The target is the citrate lyase acyl carrier protein of Streptococcus pyogenes serotype M1.

Target sequence: MDIKQTAVAGSLESSDLMITVSPNDEQTITITLDSSVEKQFGNHIRQLIHQTLVNLKVTAAKVEAVDKGALDCTIQARTIAAVHRAAGIDQYDWKEIDSWNV

Starting antibody Fv, numbered sequentially along each chain: VH: QVQLQQSGPRLVRPSQTLSLTCAISGDSVSSDSVRWSWIRQSPSRGLEWLGRTLYQDKWSNDYAVSVKSRITVNPDTSRNQFTLQLNSVTPEDTALYYCARMLILRKDGDEDYWGQGTLVTVSS VL: QSALTQPASVSGSPGQSITISCTGTSSDLGNLDYVSWYQQHPDKAPKVLLYDVSKRPSGVSSRFSGSKSGNTASLTISGLQAEDQADYHCSSLLTAAIWVFGGGTKLTVL

A model of the two together, with the target as the first chain:
Amino acid sequence: MDIKQTAVAGSLESSDLMITVSPNDEQTITITLDSSVEKQFGNHIRQLIHQTLVNLKVTAAKVEAVDKGALDCTIQARTIAAVHRAAGIDQYDWKEIDSWNV
Amino acid sequence: QVQLQQSGPRLVRPSQTLSLTCAISGDSVSSDSVRWSWIRQSPSRGLEWLGRTLYQDKWSNDYAVSVKSRITVNPDTSRNQFTLQLNSVTPEDTALYYCARMLILRKDGDEDYWGQGTLVTVSS
Amino acid sequence: QSALTQPASVSGSPGQSITISCTGTSSDLGNLDYVSWYQQHPDKAPKVLLYDVSKRPSGVSSRFSGSKSGNTASLTISGLQAEDQADYHCSSLLTAAIWVFGGGTKLTVL
Repeated sequence: MDIKQTAVAGSLESSDLMITVSPNDEQTITITLDSSVEKQFGNHIRQLIHQTLVNLKVTAAKVEAVDKGALDCTIQARTIAAVHRAAGIDQYDWKEIDSWNV
Repeated sequence: QVQLQQSGPRLVRPSQTLSLTCAISGDSVSSDSVRWSWIRQSPSRGLEWLGRTLYQDKWSNDYAVSVKSRITVNPDTSRNQFTLQLNSVTPEDTALYYCARMLILRKDGDEDYWGQGTLVTVSS
Repeated sequence: QSALTQPASVSGSPGQSITISCTGTSSDLGNLDYVSWYQQHPDKAPKVLLYDVSKRPSGVSSRFSGSKSGNTASLTISGLQAEDQADYHCSSLLTAAIWVFGGGTKLTVL
């Protein structure tokens, strides 16, 4: 998916993640994360965000995320929503998305 | 105790580059997730966040839209400091400049740490 | 043109409570959950009073409290004292973790 604009999903509440997705002129994926559970799960959260972008066929994005202990399913859902909004796409391939959690 | 000590010239001519340095003691410029930031203050615009450098596995920078085309913030790990460079200054860049240690997520006992401020005048 | 609007000045008498507002748009500010308040005395750097709307750092008096409703955050100072005379700034995060400050409020203690 082609990232065309800045978009956000999620909230700053407990057990949630707020994620912002923007175009990246460097033609790569960059991820900045601030997490309340950074020491134990920071690398996992970064990898989950990155893998979700790769699964959505994103090749270039600037991602900024603030996590207050979100579950993996929440992290994935917020990332999917932010990417679709940033690409200007309002129809989701839920069958494909659901296959990633097998 | 974290302390930030600023240095740099107080007078800069129009069209030149404003350069300031912020020396850090009691912390490392490469501390994870710290946003080492520059803020300025003027009577007409109040406090204005300018930009930051950040270390998370790699170095990254981010800047306010109003100055993005002219600003650079760089870490210097060997001297444990970070710098501001603002190119092509005009008299509207006259302000009191602060460096600051900023966090998005704070824990109990975390404090903000600000430099002492450097008044920079841009004038012929 | 700050994304956060504060009154230019407020005043109160010793012992009273006063409230300073900080208003923004939700689209610019990521829901105001990251509002901080700073106190600044003349010739001093700003000092944080509150972060995350209502949390006080160690050493900050319980006379300072914060709240939000909709797109407005509020700083309340109870039991006003002469040393509370200062400038007060709100700040928040724009989307993408960029800080913005309000225009500042001068508090006069009469």

All structures and effects on binding described here are computed rather than measured.

The first mutant has tyrosine in place of H:Asp32, arginine in place of H:Ser60, glutamate in place of L:Asp28 and phenylalanine in place of L:Ala97 (H: and L: mark the heavy and light chains; target residues have no prefix). H:Asp32 sits near the similarly charged Glu38, H:Ser60 grazes Thr32, L:Ala97 grazes Glu64, and L:Asp28 makes no lasting contact.

The predicted effect is neutral, so the starting design remains the parent sequence. The tyrosine rests against Glu38 and Arg46, the arginine hydrogen-bonds to Thr32 and the Ile31 backbone, and the phenylalanine covers Met18, Glu64 and Val66. Why these contacts bring no gain is unclear.

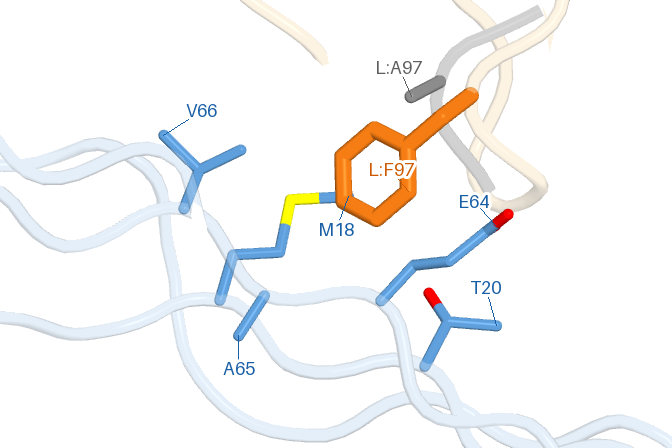
Phenylalanine in place of L:Ala97 near Met18, Glu64 and Val66, with the old side chain gray, the new one orange and target residues blue. Each close-up shows one of several predicted models, with close polar atoms joined by dashes; some don't hold up in repeat predictions, and the text doesn't count them.

The next mutant again has tyrosine in place of H:Asp32 and phenylalanine in place of L:Ala97, now with phenylalanine in place of L:Tyr34, which lies against Leu12.

The modelled interface improves, and this becomes the parent sequence. H:Tyr32 both touches and hydrogen-bonds to Glu38 and Arg46, L:Phe97 covers the same patch as before, and L:Phe34 stays on Leu12. Trading charge repulsion for hydrogen bonds plausibly helps, though no mutation is tested alone.

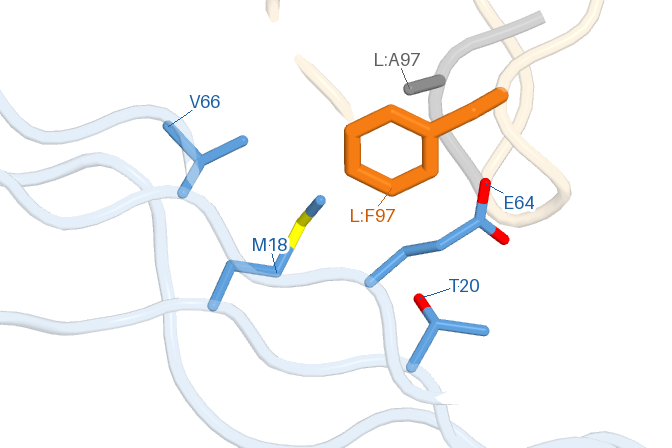
Phenylalanine in place of L:Ala97, beside Met18, Thr20, Glu64 and Val66.

Arginine in place of H:Gln56 comes paired with glutamate in place of H:Leu105. The glutamine hydrogen-bonds to the Leu33 backbone, while the leucine, in CDR-H3, lies against Asp34, Ser35 and Val66.

The pair is strongly disfavored by the calculation, which finds no reliable binding pose. An acid beside Asp34 could be repelled, and arginine may fit poorly, but neither idea can be checked against contacts.

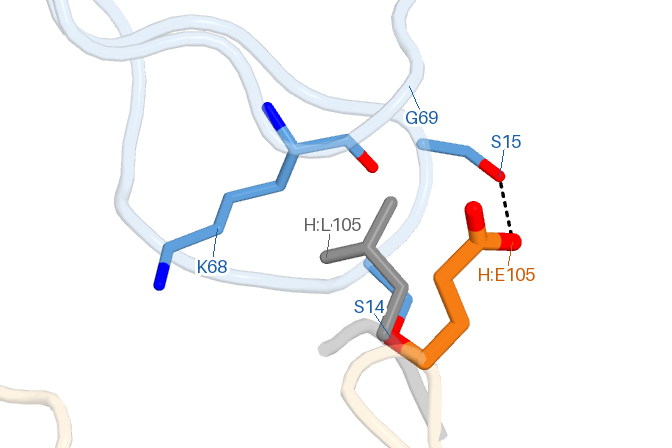
Glutamate in place of H:Leu105, with the old binder overlaid on the new pose and Ser14, Ser15 and Lys68 drawn.

Another mutant puts asparagine in place of H:Gln56, shortening the partner of the Leu33 backbone, and alanine in place of L:Phe97, taking the ring off Met18, Glu64 and Val66.

It comes out level in the prediction and is not kept. Asparagine preserves the backbone bond and touches Thr32, while alanine only brushes Glu64. Elsewhere, H:Arg52 gains a salt bridge to Glu64 and H:Ser33 a hydrogen bond to Asp34, perhaps offsetting the lost packing.

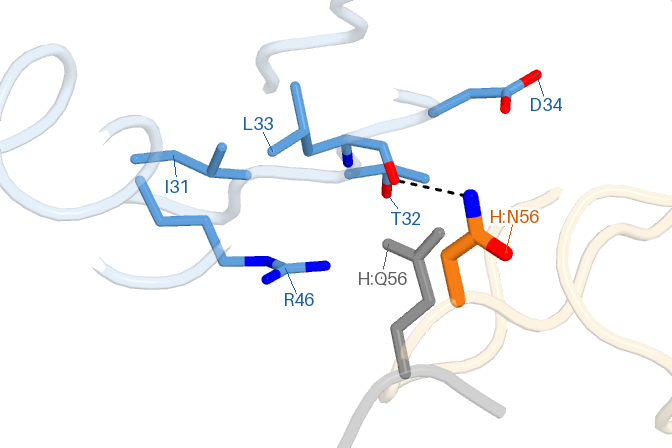
Asparagine in place of H:Gln56, near Thr32, Leu33 and Arg46.

Next come serine in place of H:Gln56, arginine in place of H:Ser60 and aspartate in place of H:Gly109. Of the old residues, only the glutamine has a steady contact, its bond to Leu33.

The predicted effect is strongly negative, and no trustworthy pose emerges. That leaves no contacts to show which mutation, or which combination, is responsible.

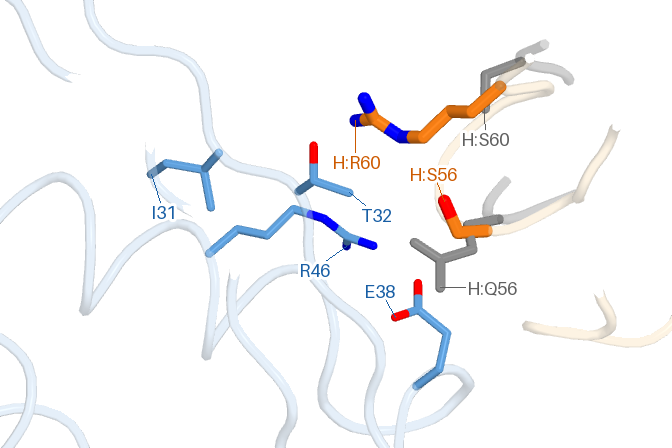
Serine in place of H:Gln56 and arginine in place of H:Ser60, with the old binder overlaid on the new pose and Ile31, Thr32 and Arg46 drawn.

Aspartate in place of H:Tyr32 is combined with tyrosine in place of H:Ile104 and histidine in place of H:Leu105. H:Tyr32 bonds to Glu38 and Arg46, and both CDR-H3 residues lean on Asp34, with the leucine also reaching Ser35 and Val66.

This mutant comes out far behind in the prediction, without a dependable pose. Returning an acid to the vicinity of Glu38 while swapping aliphatic side chains for more polar rings probably disturbs too much at once.

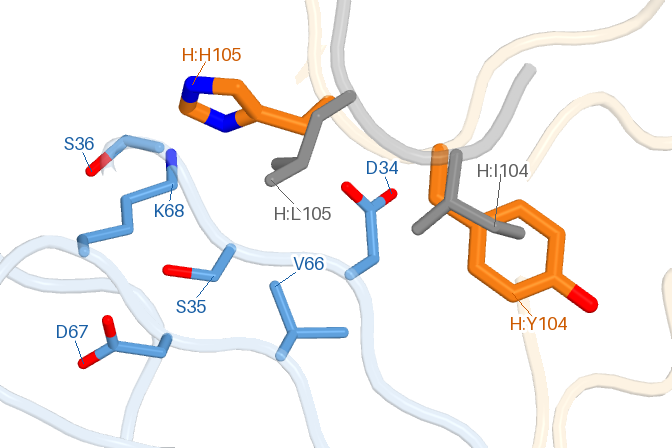
Tyrosine in place of H:Ile104 and histidine in place of H:Leu105, with Asp34, Ser35 and Val66.

A further mutant has glycine in place of H:Ser33, which lightly touches Leu33 and Asp34, and glutamate in place of L:Asp28, which has no regular partner on the target.

The change is computed to be unfavorable. Glycine just grazes Asp34, and the glutamate stays unengaged. L:Thr95 loses its packing against Val8, but the heavy chain gains contacts with Thr32 and Glu64, so the contacts offer no clear explanation.

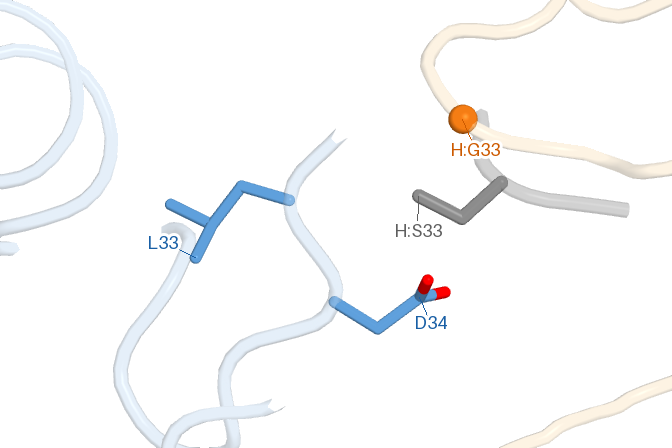
Glycine in place of H:Ser33, next to Leu33 and Asp34.

Arginine in place of H:Ser60 and glutamate in place of L:Asp28 now join leucine in place of L:Asp33. The first two old residues hold no steady contact, and L:Asp33 only skims Leu12.

The modelled interface improves slightly, and all three mutations enter the parent sequence. H:Arg60 hydrogen-bonds to Thr32 and the Ile31 backbone, L:Leu33 meets Met18, and L:Glu28 remains free. The gain may come from arginine's reach to the target strand, or from pairing leucine with a nonpolar methionine.

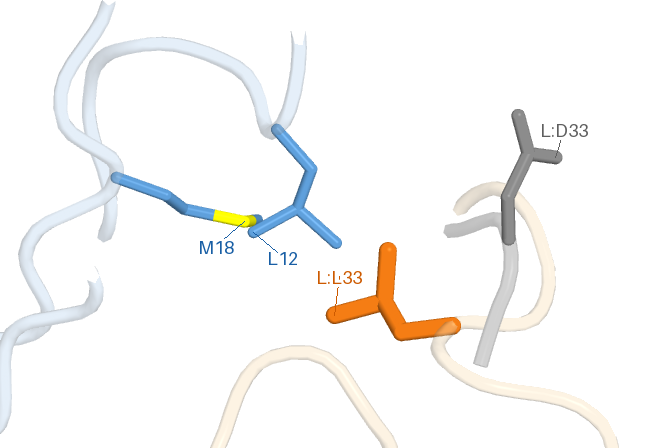
Leucine in place of L:Asp33, near Leu12 and Met18.

The following mutant carries serine in place of H:Gln56, aspartate in place of H:Lys107, arginine in place of L:Asn31 and aspartate in place of L:Ile98. Only the glutamine engages the target, touching Thr32 and bonding to Arg46 and the Leu33 backbone.

The set is slightly favored by the calculation and is carried forward. The pose shifts, and H:Tyr32 gains hydrogen bonds to Glu38 and the backbones of Leu33 and Ser35. Since H:Ser56 makes only glancing contacts and L:Asp98 approaches the like-charged Glu64, the benefit may lie in the new seating.

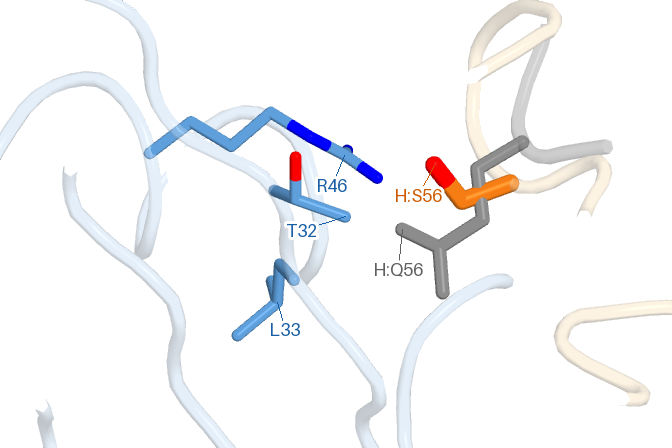
Serine in place of H:Gln56 near Thr32, Leu33 and Arg46, with the old binder overlaid on the new pose.

Then come arginine in place of H:Tyr32, isoleucine in place of H:Ser33, phenylalanine in place of L:Asp52 and asparagine in place of L:Thr95. The tyrosine holds the bonds just described, H:Ser33 rests on Asp34, L:Asp52 brushes Leu12, and L:Thr95 touches Thr20 and bonds to Glu64.

The combination is computed to be highly unfavorable, and its placement on the target is uncertain. Disrupting hydrogen bonds from both antibody chains together is a plausible cause.

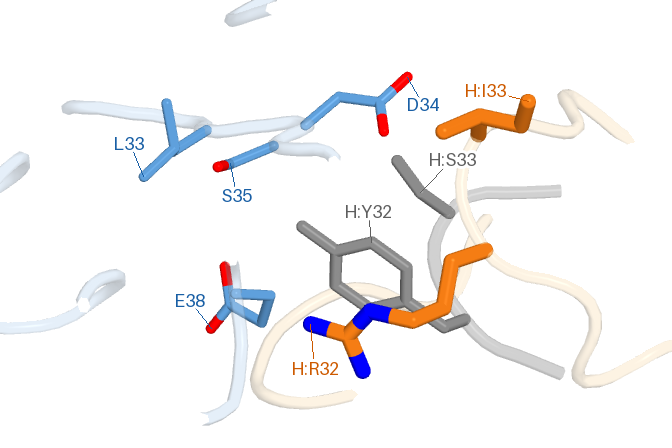
Arginine in place of H:Tyr32 and isoleucine in place of H:Ser33, with Leu33, Asp34, Ser35 and Glu38.

Aspartate in place of H:Tyr32 is tried with glycine in place of H:Ser33, serine in place of H:Arg60 and isoleucine in place of L:Phe97. The first two old residues engage Leu33 through Ser35 and Glu38, H:Arg60 holds Ile31 and Thr32, and L:Phe97 spans Thr32, Asp34, Glu64 and Ala65.

The modelled interface deteriorates. Aspartate faces the negative Glu38, serine reaches Thr32 but not Ile31, and isoleucine packs only against Glu64. H:Asp57 also loses its salt bridge to Arg46. Repulsion and thinner packing probably both contribute.

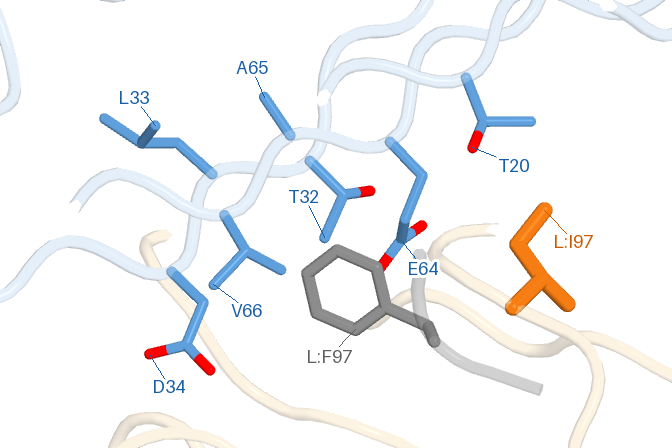
Isoleucine in place of L:Phe97, among Thr32, Asp34, Glu64 and Ala65.

A related mutant alters those same contacts with lysine in place of H:Tyr32, phenylalanine in place of H:Arg60 and histidine in place of L:Phe97. It adds threonine in place of L:Ala96, which touches Glu64 and bonds through its backbone to Thr20.

The predicted effect is negative. Lysine forms a salt bridge with Glu38, phenylalanine lies on Ile31 and Thr32, histidine bonds to Glu64, and threonine spreads over Met18 through Thr20, Glu64 and Val66. These contacts apparently cannot make up for the lost bonds to the target backbone, the L:Phe97 packing and the H:Asp57 salt bridge.

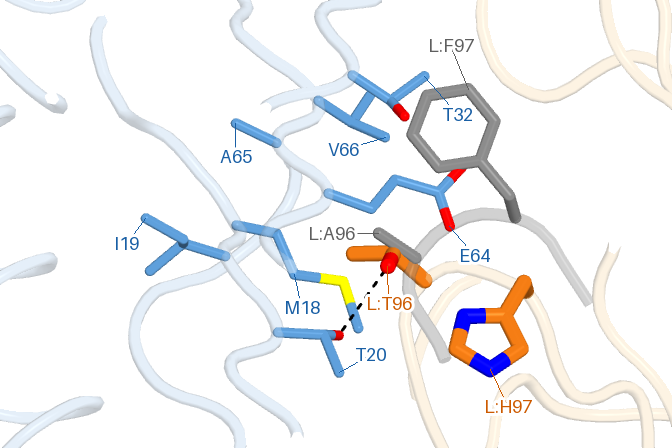
Threonine in place of L:Ala96 and histidine in place of L:Phe97, near Met18, Thr20 and Glu64.

Lysine in place of H:Tyr32, the partner of Leu33, Ser35 and Glu38, returns with just serine in place of L:Lys55, which sits near the similarly positive Lys68.

This mutant comes out slightly behind in the prediction. The new lysine pairs with Glu38, serine makes no lasting contact, and L:Asp52 gains a salt bridge to Lys68. The charges look better matched, which suggests that tyrosine's packing and backbone bonds are worth more than a salt bridge here.

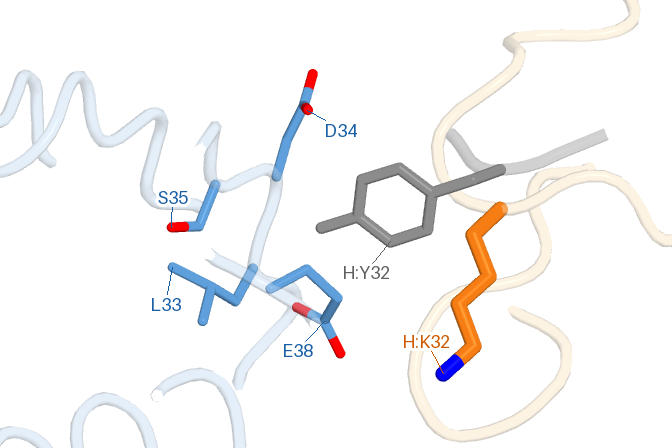
Lysine in place of H:Tyr32, beside Leu33, Ser35 and Glu38.

Glycine in place of H:Ser33 is now paired with aspartate in place of H:Gly109. The serine rests against Asp34, and H:Gly109 has no steady target contact.

The predicted effect is slightly positive, and both mutations join the parent sequence. H:Gly33 hardly touches Asp34 and H:Asp109 stays unengaged, but H:Ser56 gains hydrogen bonds to Arg46 and the Leu33 backbone. Both mutations appeared earlier in disfavored mutants, so any benefit seems indirect and dependent on the surrounding sequence.

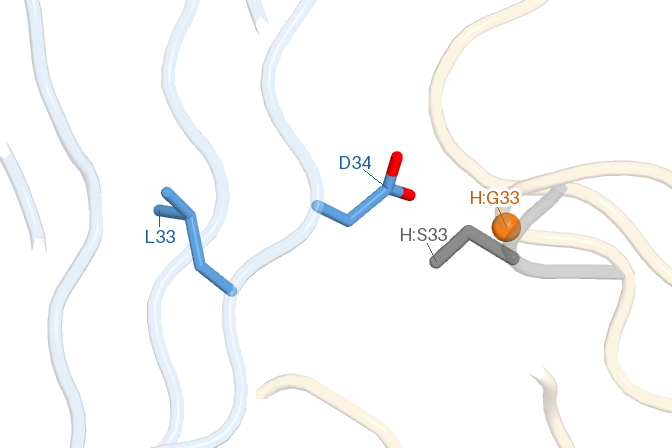
Glycine in place of H:Ser33, alongside Leu33 and Asp34.

The next mutant has phenylalanine in place of H:Tyr32, isoleucine in place of L:Phe34 and tryptophan in place of L:Asp52. The tyrosine bonds to Leu33, Ser35 and Glu38, while L:Phe34 presses on Leu12 and L:Asp52 grazes it.

It is disfavored by the calculation. H:Phe32 lies against Glu38 and Lys39 without hydrogen bonds, isoleucine meets Met18, and tryptophan covers Leu12, which H:Ile104 no longer touches. The missing hydroxyl is a likely cost, though the rearrangement around Leu12 may also matter.

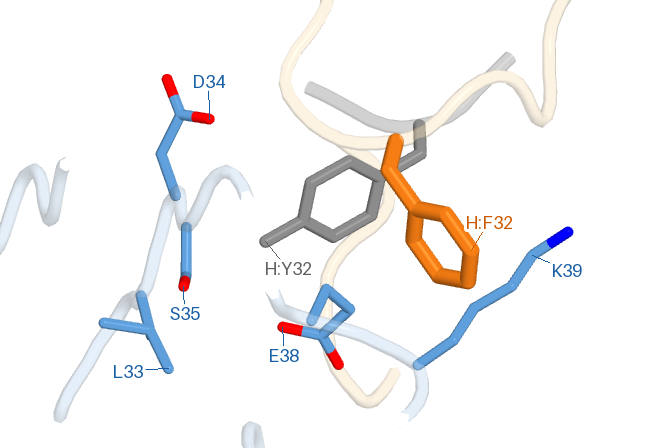
Phenylalanine in place of H:Tyr32, near Leu33, Ser35, Glu38 and Lys39.

Asparagine in place of H:Arg60 comes with threonine in place of H:Ile104 and asparagine in place of L:Thr95. The arginine holds Thr32 and the Ile31 backbone, the isoleucine contacts Leu12 and Val66, and L:Thr95 sits against Thr20.

The modelled interface deteriorates sharply. H:Asn60 bonds to Thr32 but misses Ile31, H:Thr104 keeps only Val66, and L:Asn95 merely brushes Thr6. H:Ser56 also lets go of Arg46. Shorter reach and reduced nonpolar packing probably loosen several parts of the interface together.

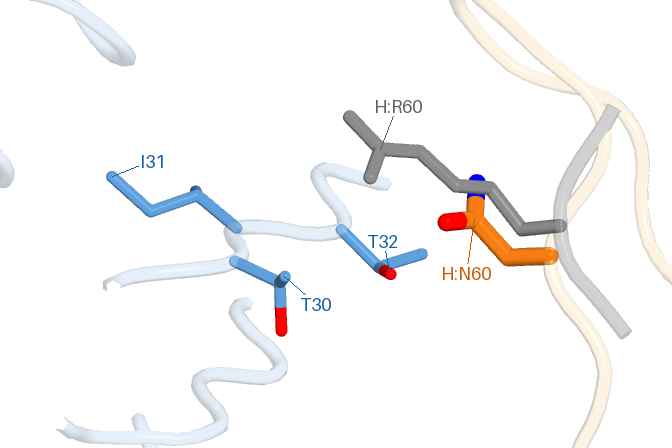
Asparagine in place of H:Arg60, beside Thr30, Ile31 and Thr32.

Phenylalanine in place of H:Tyr32 is also tried with tryptophan in place of L:Lys55. The tyrosine combines its hydrogen bonds with packing against Asp34 and Glu38, and the lysine lies near Lys68.

The pair is computed to be unfavorable. Phenylalanine keeps the packing but none of the hydrogen bonds, tryptophan finds no steady partner, and H:Arg52 loses its salt bridge to Glu64. This again points to the tyrosine hydroxyl, without fully isolating it.

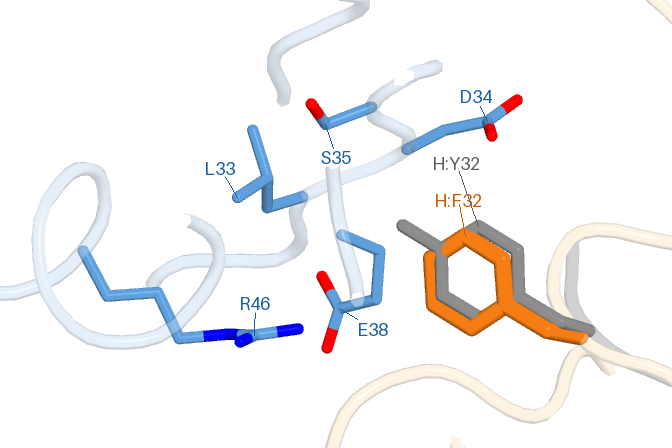
Phenylalanine in place of H:Tyr32, with Leu33, Asp34, Ser35 and Glu38.

The best design overall is the parent sequence that gained H:Gly33 and H:Asp109. It also carries H:Tyr32, H:Ser56, H:Arg60, H:Asp107, L:Glu28, L:Arg31, L:Leu33, L:Phe34, L:Phe97 and L:Asp98. It comes out far ahead of the starting antibody in the prediction, with a confidently modelled interface.

Final sequence: VH: QVQLQQSGPRLVRPSQTLSLTCAISGDSVSSYGVRWSWIRQSPSRGLEWLGRTLYSDKWRNDYAVSVKSRITVNPDTSRNQFTLQLNSVTPEDTALYYCARMLILRDDDDEDYWGQGTLVTVSS VL: QSALTQPASVSGSPGQSITISCTGTSSELGRLLFVSWYQQHPDKAPKVLLYDVSKRPSGVSSRFSGSKSGNTASLTISGLQAEDQADYHCSSLLTAFDWVFGGGTKLTVL

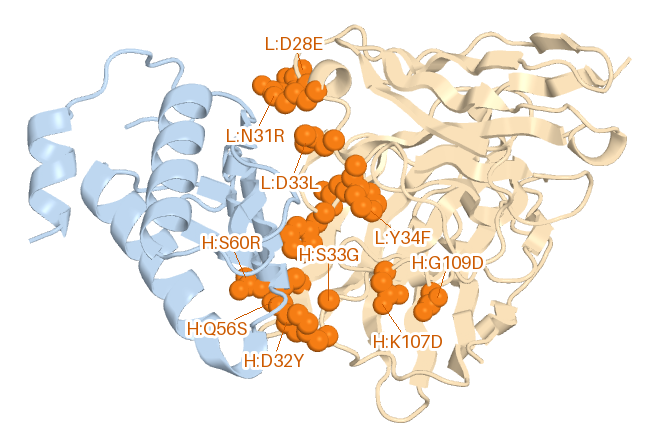
The final complex, with the target pale blue, the binder pale orange and side chains that differ from the start as orange spheres.

Against this target, the predictions favor hydrogen bonds to the backbone from Ile31 to Ser35. The clearest preference is for H:Tyr32, which packs against Asp34 and Glu38 while bonding to Leu33, Ser35 and Glu38. Along the same stretch, the long H:Arg60 reaches Ile31, and an uncharged polar residue such as H:Ser56 meets Leu33. Salt bridges surround these bonds: H:Arg35 with Asp34, H:Arg52 with Glu64, H:Asp57 with Arg46 and H:Asp62 with Lys62.

The predictions also favor nonpolar cover for Leu12 and Val66, supplied by the aliphatic H:Ile104 and H:Leu105 and the aromatic L:Phe34, with L:Thr95 and L:Ala96 holding Thr20. L:Phe97 packs broadly, although one mutant with alanine there comes out level.

The changes to avoid, all judged in combination with others, are replacing H:Tyr32 with phenylalanine or a charged residue, making H:Ile104 or H:Leu105 polar, and putting asparagine in place of L:Thr95. Like charges near Glu64 and Lys68 appear tolerable, so the predictions favor preserving backbone bonds and packing over matching every charge.